# Reshaping an antibody Fv against a T9SS sorting domain

The starting design is an antibody Fv that sits across the strands and neighbouring loops of a bacterial T9SS type A sorting domain-containing protein. All structures and effects on binding here come from computation, so they are plausible estimates rather than measurements.

Target: MKRLESYHLSQNYPNPFNPCTEISYHLPKPSFVTLKVYDVLGREMMTLVNEKKPAGTYKINLNALGLESGIYFYQLKTEDFTEKKKMILLK

Starting design: VH: EVQLQQSGTVLARPGASVKMSCEASGYSLTSGQMHWVKQRPGQGLEWIGAINLFNLKTSYIQKFKGKAKLTAVTSTTSVYMELSSLTNEDSAVYYCTLFPQVDGAFYWGQGTLVTVSA VL: EIVLTQSPVTLSVTPGDSVSLSCRASRDISKNLHWFQQTSHESPRLLIKYANELMSGIPSRFSGSGSGTDFTLSINSVETEDFGMYFCQQIQEYPVTFGGGTKLEIK

Modelled complex:
């Protein structure tokens, strides 16, 4: 298995999704990670990760039950890395 | 470990209201949903509604709109359900159950027994 | 709303038998179906999430299968502690709905 040498935030799959999707990310070193979801107005909708994690590749299964159809953003943030991606909930 | 502690047994008269509580420990109430479920003696499970713990938005099944009211106080890790205009049909055990959306599991409280009698 | 139909309503068996419980959804719910056990006056216990993911601490004699509209909970070699009620739940959309339950009872 090849190991990524840098931070990485994947595009969610499936996309569009209803109501489940998978988000993957990679940490090249131990990091305090936040992974949050926002709506199109920038309102924070949920927190998926908010903790220190060792180096490695991680998968998050998100169930958006109770959220309305629309465009959402998810953002991975560490001391050294920030990346944002768009996802589409289509009920 | 996630634990949900519900308030104690309620004895009420018809026409009254009751407010019951559900307190979470071992989980931050800034994400996820708290769902509420009714179970009458010897019967199945009936979903009442849910409250989004981040934005406090509520959703109810039609039968319980106007009957149940869900609220939350995130600073004290507590969620509440109020049932109004009680009748004998409201006599049941009521469960709170936490749905952490990244987990997909449901963590159940021990239930609150409500008995409505004249 | 999505209707879940469980069958049979009652299943009478002897310890050691293997059984299958059915849950059918009125619409496609992919794998967004959970199975719960309730063996007393206690709260339901989650056995299987997302149709086939066995929860930690649940005996391996329990398994789940299915996708779309037809789902099965299987118990290989029923034990005395398994008798009670079994419910399916869909988590595809609000309102969340449950099946009517299957009672697993001793013959």
């Amino acid at each position: 298995m090849k190991r990524l040498e840098s931070y990485h935030l994947s595009q969610n799959y499936p996309n569009p999704f209803n109501p489940c999707t998978e988000i993957s990310y990679h940490l090249p070193k131990p990091s305090f990670v936040t992974l949050k979801v926002y709506d199109v107005l920038g309102r924070e909708m949920m927190t998926l990760v908010n903790e220190k994690k060792p180096a490695g590749t991680y998968k998050i299964n998100l169930n958006a039950l109770g959220l309305e159809s629309g465009i959402y953003f998810y953002q991975l943030k560490t001391e050294d890395f920030t990346e944002k991606k768009k996802m589409i909930l289509l009920k | 470990e996630v634990q949900l502690q519900q308030s104690g047994t309620v004895l009420a008269r018809p026409g009254a209201s009751v407010k019951m509580s559900c307190e979470a420990s071992g989980y931050s109430l800034t994400s996820g949903q708290m769902h509420w479920v009714k179970q009458r003696p010897g019967q199945g499970l009936e979903w009442i509604g849910a409250i989004n713990l981040f934005n406090l938005k509520t959703s109810y099944i039609q039968k319980f709109k106007g009957k149940a009211k869900l609220t939350a106080v995130t600073s004290t890790t507590s969620v509440y359900m109020e049932l109004s205009s009680l009748t004998n049909e409201d006599s049941a055990v009521y469960y709170c159950t936490l749905f952490p959306q990244v987990d997909g599991a449901f963590y159940w409280g021990q239930g609150t027994l409500v008995t409505v009698s004249a | 709303e999505i209707v879940l139909t469980q069958s049979p309503v009652t299943l009478s068996v002897t310890p050691g038998d293997s059984v299958s419980l059915s849950c059918r959804a009125s619409r496609d719910i992919s794998k967004n179906l959970h199975w719960f056990q309730q063996t007393s006056h206690e709260s339901p216990r989650l056995l299987i999430k997302y149709a086939n993911e066995l929860m930690s601490g649940i005996p391996s004699r329990f398994s789940g299968s299915g996708s779309g509209t037809d789902f099965t909970l299987s118990i290989n070699s029923v034990e005395t502690e398994d008798f009670g009620m079994y419910f399916c739940q869909q988590i595809q959309e609000y309102p969340v709905t449950f099946g009517g339950g299957t009672k697993l009872e001793i013959k």

Numbering runs sequentially along each chain. Binder residues are marked VH or VL, and unmarked ones belong to the target.

CDR-H3 lies at the centre. VH F99 rests on N63 and L65, VH V102 rests on L48 and I60, and VH Q101 covers M46 while pairing its backbone with N63. VH Q33 hydrogen-bonds to the L65 backbone, and VL I91 and VL Y94 crowd around the same leucine. On one flank, VH F54 lies against E44 and M45, and VH K57 forms a salt bridge with E68. On the other, VL Y50 meets C20 and N63, and VL Q92 bonds to the N18 backbone.

## 1. VH 99, VL 93 and VL 94

The first step swaps F to L at VH position 99 (CDR-H3), with E to Q at VL 93 and Y to A at VL 94 (CDR-L3). The predicted loss is large, and no reliable pose emerges. Removing both rings beside L65 may leave that leucine poorly covered.

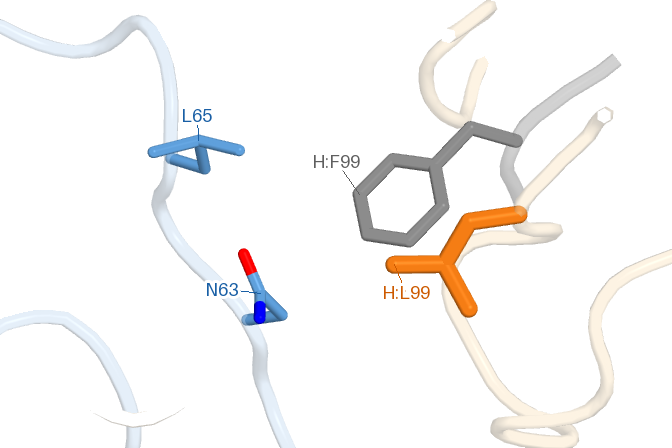
F to L at VH 99 near N63 and L65, with the old side chain gray, the new one orange and target residues blue. The close-ups each come from a single predicted structure, whose polar contacts are dashed; the text follows the consensus of the predictions, so the two can differ.

## 2. VH 55 and 101

N to D at VH position 55 (CDR-H2) and Q to Y at VH 101 (CDR-H3) are together predicted to be advantageous, and become the current lead. VH 55 only grazes M45 either way. VH Y101 gives up glutamine's extra hydrogen bonds to the N63 and L65 backbone but keeps the main-chain pairing with N63. Its ring may be a better partner for hydrophobic M46, though neither swap is isolated.

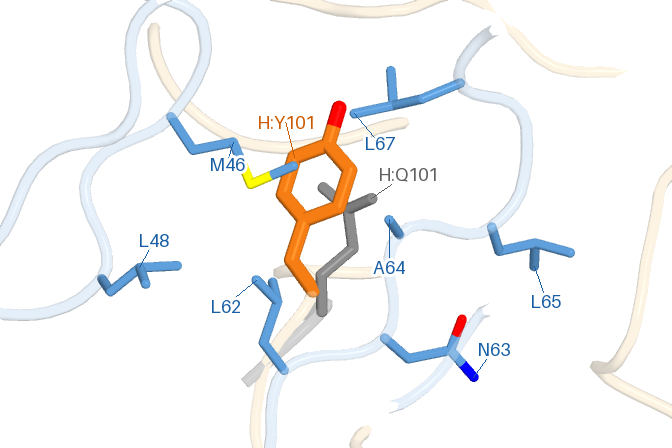
Q to Y at VH 101, among M46, N63, L65 and L67.

## 3. VH 99 and 103

Within CDR-H3, F to S at VH position 99 and D to L at VH 103 are predicted to be severely damaging. The complex has no dependable pose. VH D103 only brushed N61, so I suspect the loss of the ring over N63 and L65.

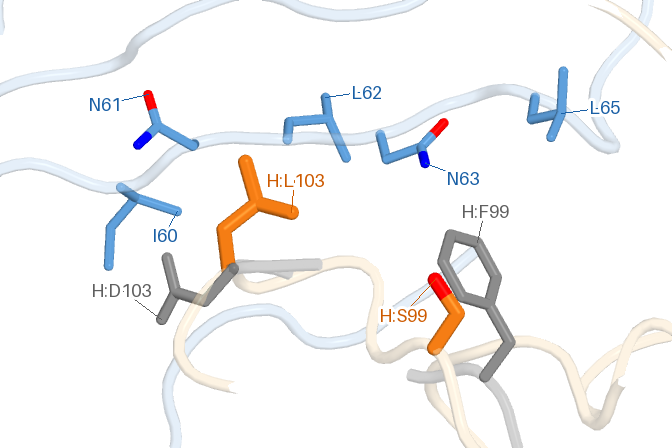
F to S at VH 99 and D to L at VH 103, near N61, N63 and L65.

## 4. VH 54, 99 and 103

This step makes F to L at VH position 54 (CDR-H2), F to Y at VH 99 and D to N at VH 103. The predicted effect is negative. VH L54 still covers E44 and M45, and VH N103 gains bonds to the N61 backbone. VH Y99, however, trades packing on N63 and L65 for a hydrogen bond to N63, perhaps a poor exchange beside a leucine.

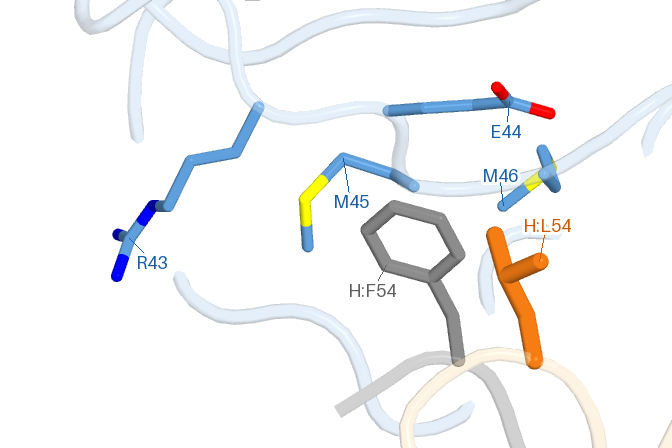
F to L at VH 54, beside E44 and M45.

## 5. VH 99, VH 101 and VL 94

F to P at VH position 99, Y to F at VH 101 and Y to F at VL 94 bring a large predicted loss. The pose is too uncertain to read. Two swaps merely remove hydroxyls, whereas proline removes the aromatic group and constrains the CDR-H3 backbone, making it the likeliest cause.

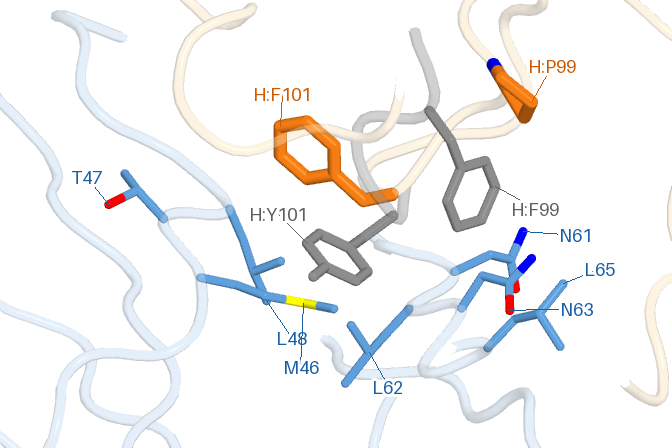
F to P at VH 99 and Y to F at VH 101, near M46, N63 and L65.

## 6. VH 54 and VL 50

F to A at VH position 54 and Y to F at VL 50 (CDR-L2) are predicted to be damaging. Alanine leaves E44 and scarcely reaches M45, while VL F50 only skims C20, where tyrosine packed. Loosening both flanks probably explains the result.

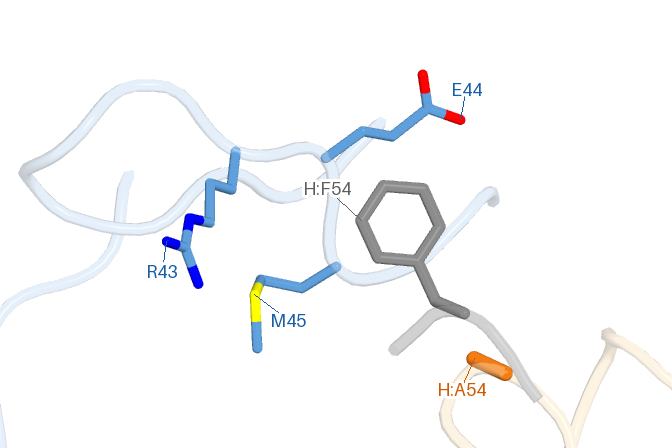
F to A at VH 54, beside E44 and M45.

## 7. VH 54, 55 and 103

Swapping F to Y at VH position 54, D to N at VH 55 and D to Y at VH 103 gives a predicted loss. VH Y54 keeps the packing on E44 and M45, and VL I91 gains packing on L65. VH 55 and VH 103 lose their faint touches on M45 and N61, changes too small to explain much.

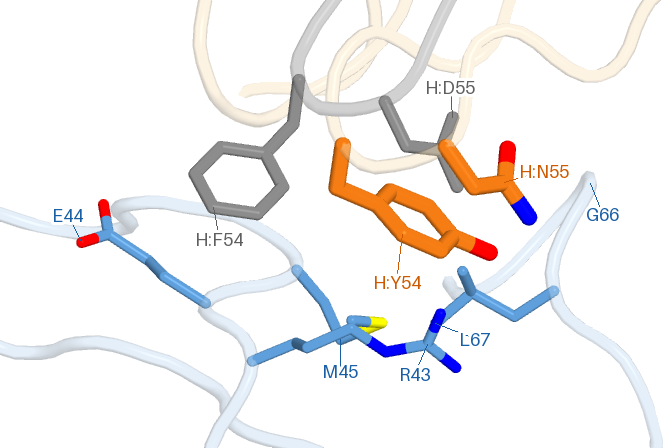
F to Y at VH 54 and D to N at VH 55, near E44 and M45.

## 8. VH 54 and VL 92

F to R at VH position 54 with Q to W at VL 92 (CDR-L3) is predicted to be tolerated, with essentially no change, and the current lead stays. Arginine gives up M45 but forms a salt bridge with E44 and a hydrogen bond to T47. Tryptophan exchanges the N18 backbone bond for packing on N18 and P19, and VL N32 also settles against P19. These trades may simply cancel.

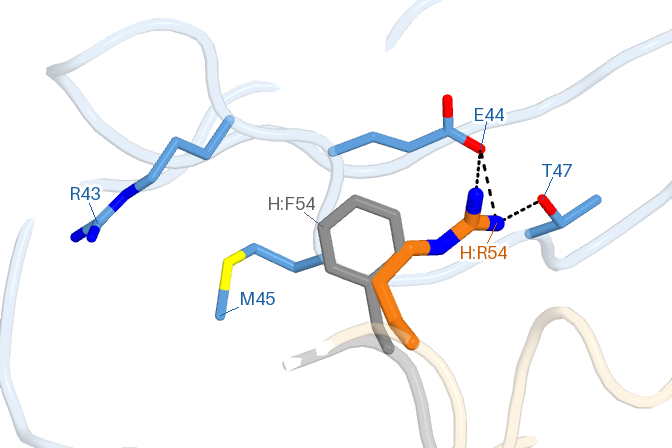
F to R at VH 54, with E44, M45 and T47.

## 9. VH 101 and VL 94

For Y to L at VH position 101 and Y to K at VL 94, the predicted effect is strongly negative. Leucine preserves the M46 and N63 contacts, but lysine loses G66 and brings a charge close to L65. VH Q33 loses its bond to the L65 backbone, and VH F54 gains L67 while leaving E44, suggesting a disturbed fit around this loop.

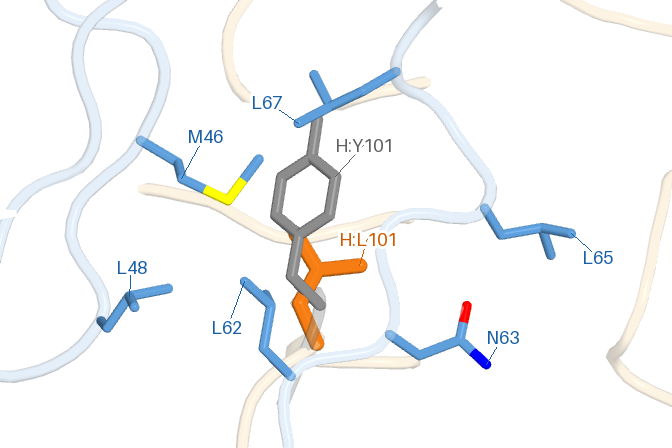
Y to L at VH 101, among M46, N63 and L65.

## 10. VH 29 and 54

L to N at VH position 29 (CDR-H1) and F to M at VH 54 give a predicted gain, and both enter the current lead. Leucine had no lasting target contact, whereas VH N29 rests on T47 and bonds to its backbone. Methionine preserves the packing on E44 and M45. The new hold on the strand is a plausible explanation, although the swaps come together.

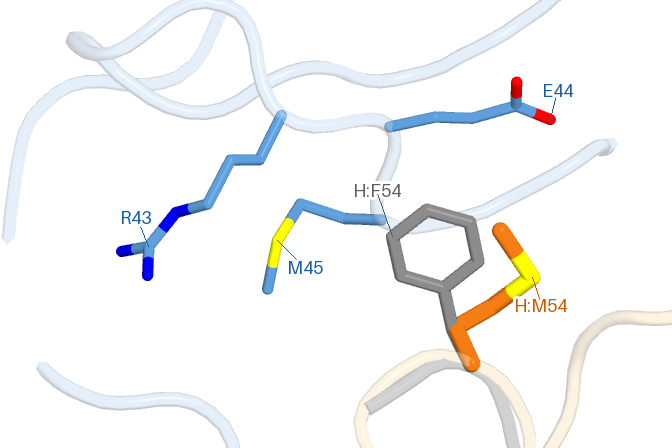
F to M at VH 54, beside E44 and M45.

## 11. VH 54 and 101

M to K at VH position 54 and Y to T at VH 101 are predicted to be heavily damaging. Lysine keeps the packing and adds a salt bridge to E44, but threonine cannot reach L67, which VH Y101 now covers. Also gone are VH N29's packing on T47, the main-chain pairing of VH D103 with N61, and VL I91's backbone bond to N63. The shorter side chain may unsettle the centre.

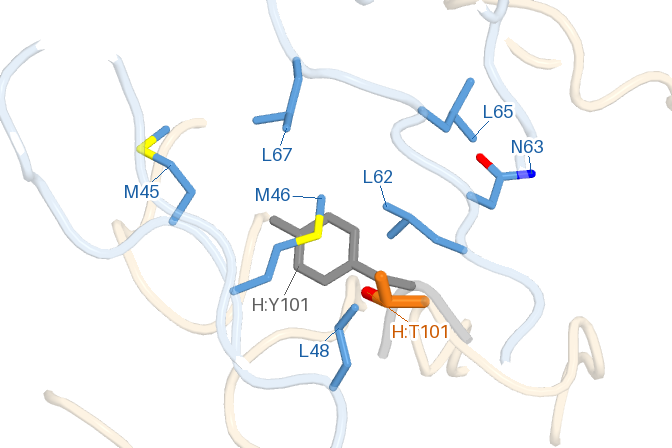
Y to T at VH 101, near M46, N63 and L67.

## 12. VH 102, VL 32 and VL 91

V to W at VH position 102 (CDR-H3), N to Y at VL 32 (CDR-L1) and I to Q at VL 91 (CDR-L3) produce a steep predicted loss. No trustworthy pose remains. Tryptophan may not fit where valine meets L48 and I60, but extra bulk near P19 and C20, or a polar side chain near N63, could also contribute.

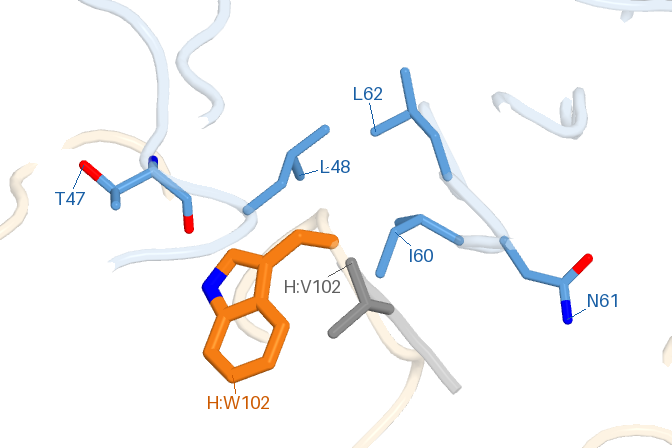
V to W at VH 102, near L48 and I60.

## 13. VH 99 and 101

The predicted effect of F to W at VH position 99 and Y to I at VH 101 is sharply negative. The binder's placement becomes uncertain. Tryptophan may crowd N63 and L65, while isoleucine offers less surface to span M46 and L67.

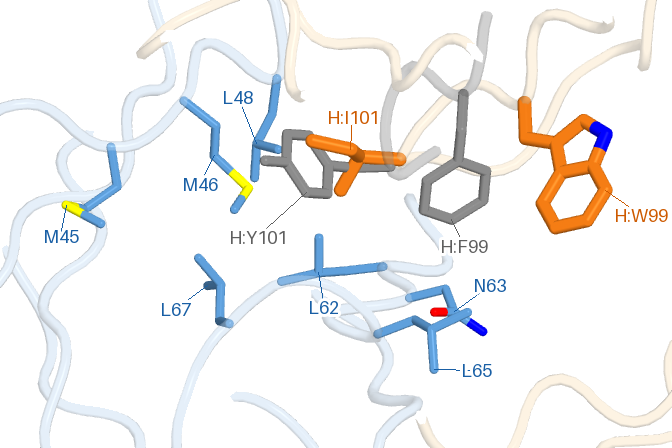
F to W at VH 99 and Y to I at VH 101, near M46, N63, L65 and L67.

## 14. VH 101, VL 94 and VL 96

Y to F at VH position 101, Y to R at VL 94 and V to L at VL 96 (CDR-L3) give a large predicted loss. All three keep their partners, including L65 for both VL residues, and only VH N29's packing on T47 disappears. The contacts explain little, though a positive charge beside L65 may be costly.

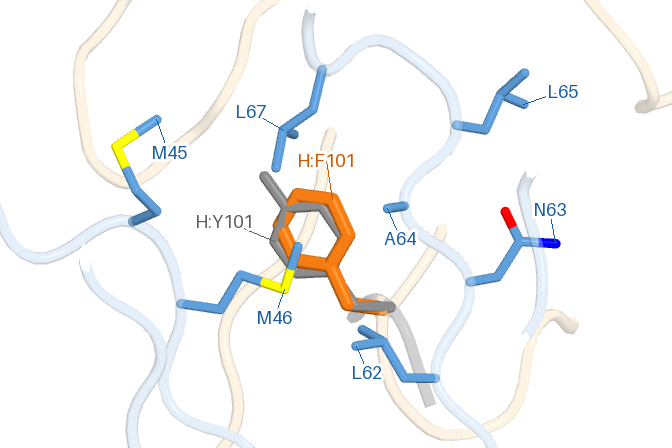
Y to F at VH 101, among M46, N63 and L67.

## 15. VH 54, VL 50 and VL 93

M to Y at VH position 54, Y to W at VL 50 and E to L at VL 93 are predicted to be very damaging. VH Y54 keeps E44 but loses M45, while VL 50 still rests on C20 and VL 93 still grazes L65. VH N29 releases T47, and VL I91 releases N63. New bonds from VH S31 to T47 and VL N32 to N18 apparently do not compensate.

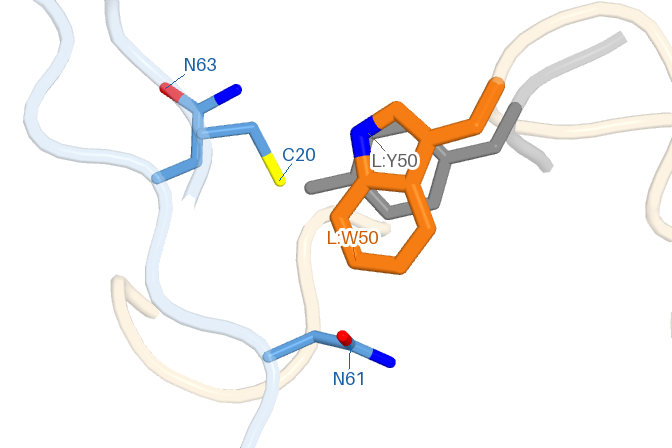
Y to W at VL 50, near C20, N61 and N63.

## 16. VH 54, VL 55 and VL 94

M to N at VH position 54, M to E at VL 55 (CDR-L2) and Y to L at VL 94 are predicted to be advantageous, and all join the current lead. Asparagine replaces packing with hydrogen bonds to the E44 and M45 backbone. Leucine keeps L65 and G66 covered, and VL 55 stays clear of the target.

CDR-H1 also rearranges: VH N29 moves from T47 to N50, VH T30 meets L48, and VH S31 pairs its backbone with T47. VL I91 loses its N63 bond. The broader hold on the strand may explain the gain, but no single swap can claim it.

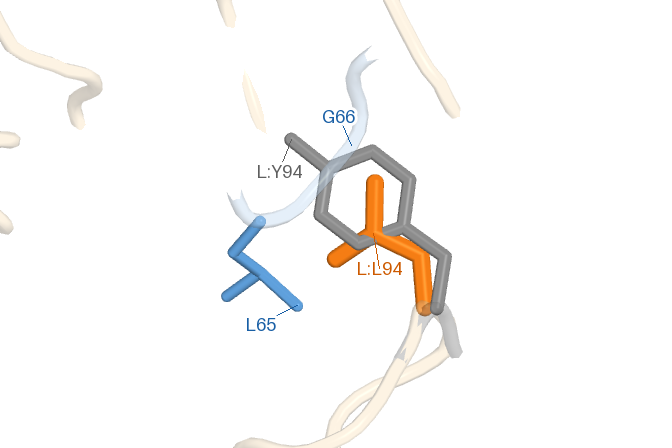
Y to L at VL 94, beside L65 and G66.

## 17. VH 31 and 101

S to E at VH position 31 (CDR-H1) and Y to R at VH 101 bring a heavy predicted loss. VH E31 still touches M46 but loses serine's bonds to T47, and VH N29 and VH T30 let go of N50 and L48. Arginine abandons L67 while adding bonds to the N63 and L65 backbone, and VH D103 adds one to N61. These seem a poor return for weakening CDR-H1's hold.

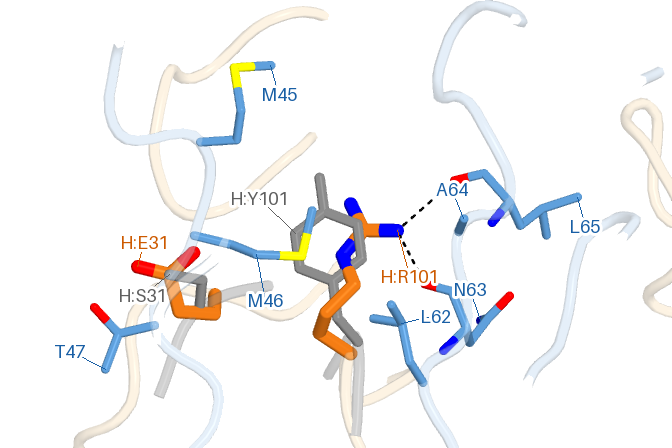
S to E at VH 31 and Y to R at VH 101, near M46, T47, N63 and L65.

## What this target wants

The best design comes from step 16 and is predicted to be far better than the start, with a confidently modelled interface. It carries VH N29, VH N54, VH D55, VH Y101, VL E55 and VL L94.

Final design: VH: EVQLQQSGTVLARPGASVKMSCEASGYSNTSGQMHWVKQRPGQGLEWIGAINLNDLKTSYIQKFKGKAKLTAVTSTTSVYMELSSLTNEDSAVYYCTLFPYVDGAFYWGQGTLVTVSA VL: EIVLTQSPVTLSVTPGDSVSLSCRASRDISKNLHWFQQTSHESPRLLIKYANELESGIPSRFSGSGSGTDFTLSINSVETEDFGMYFCQQIQELPVTFGGGTKLEIK

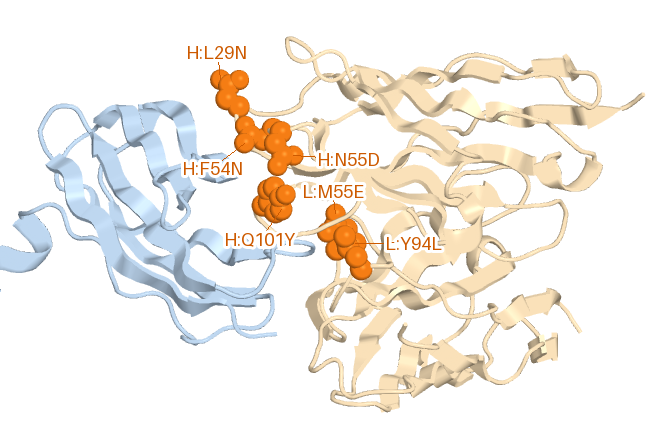
The final complex, with the target pale blue, the binder pale orange and side chains that differ from the start as orange spheres.

The predictions favor hydrophobic packing at the centre: VH F99 on N63 and L65, VH Y101 across M46 and L67, compact VH V102 on L48 and I60, and uncharged VL L94 on L65 and G66. Around this they favor hydrogen bonds to the target's backbone. VH Y101 and VH D103 pair with N63 and N61, while small or polar side chains suit VH S31 at T47, VH N54 at E44 and M45, and VH Q33 at L65. VL Y50 and VL Q92 hold the flank at C20 and N18.

The predictions argue against replacing VH F99 or VH Y101, enlarging VH 31 or VH 102, and putting a positive charge at VL 94. A salt bridge to E44 accompanies no overall gain. Every step combines swaps, so these preferences remain inferences about individual positions.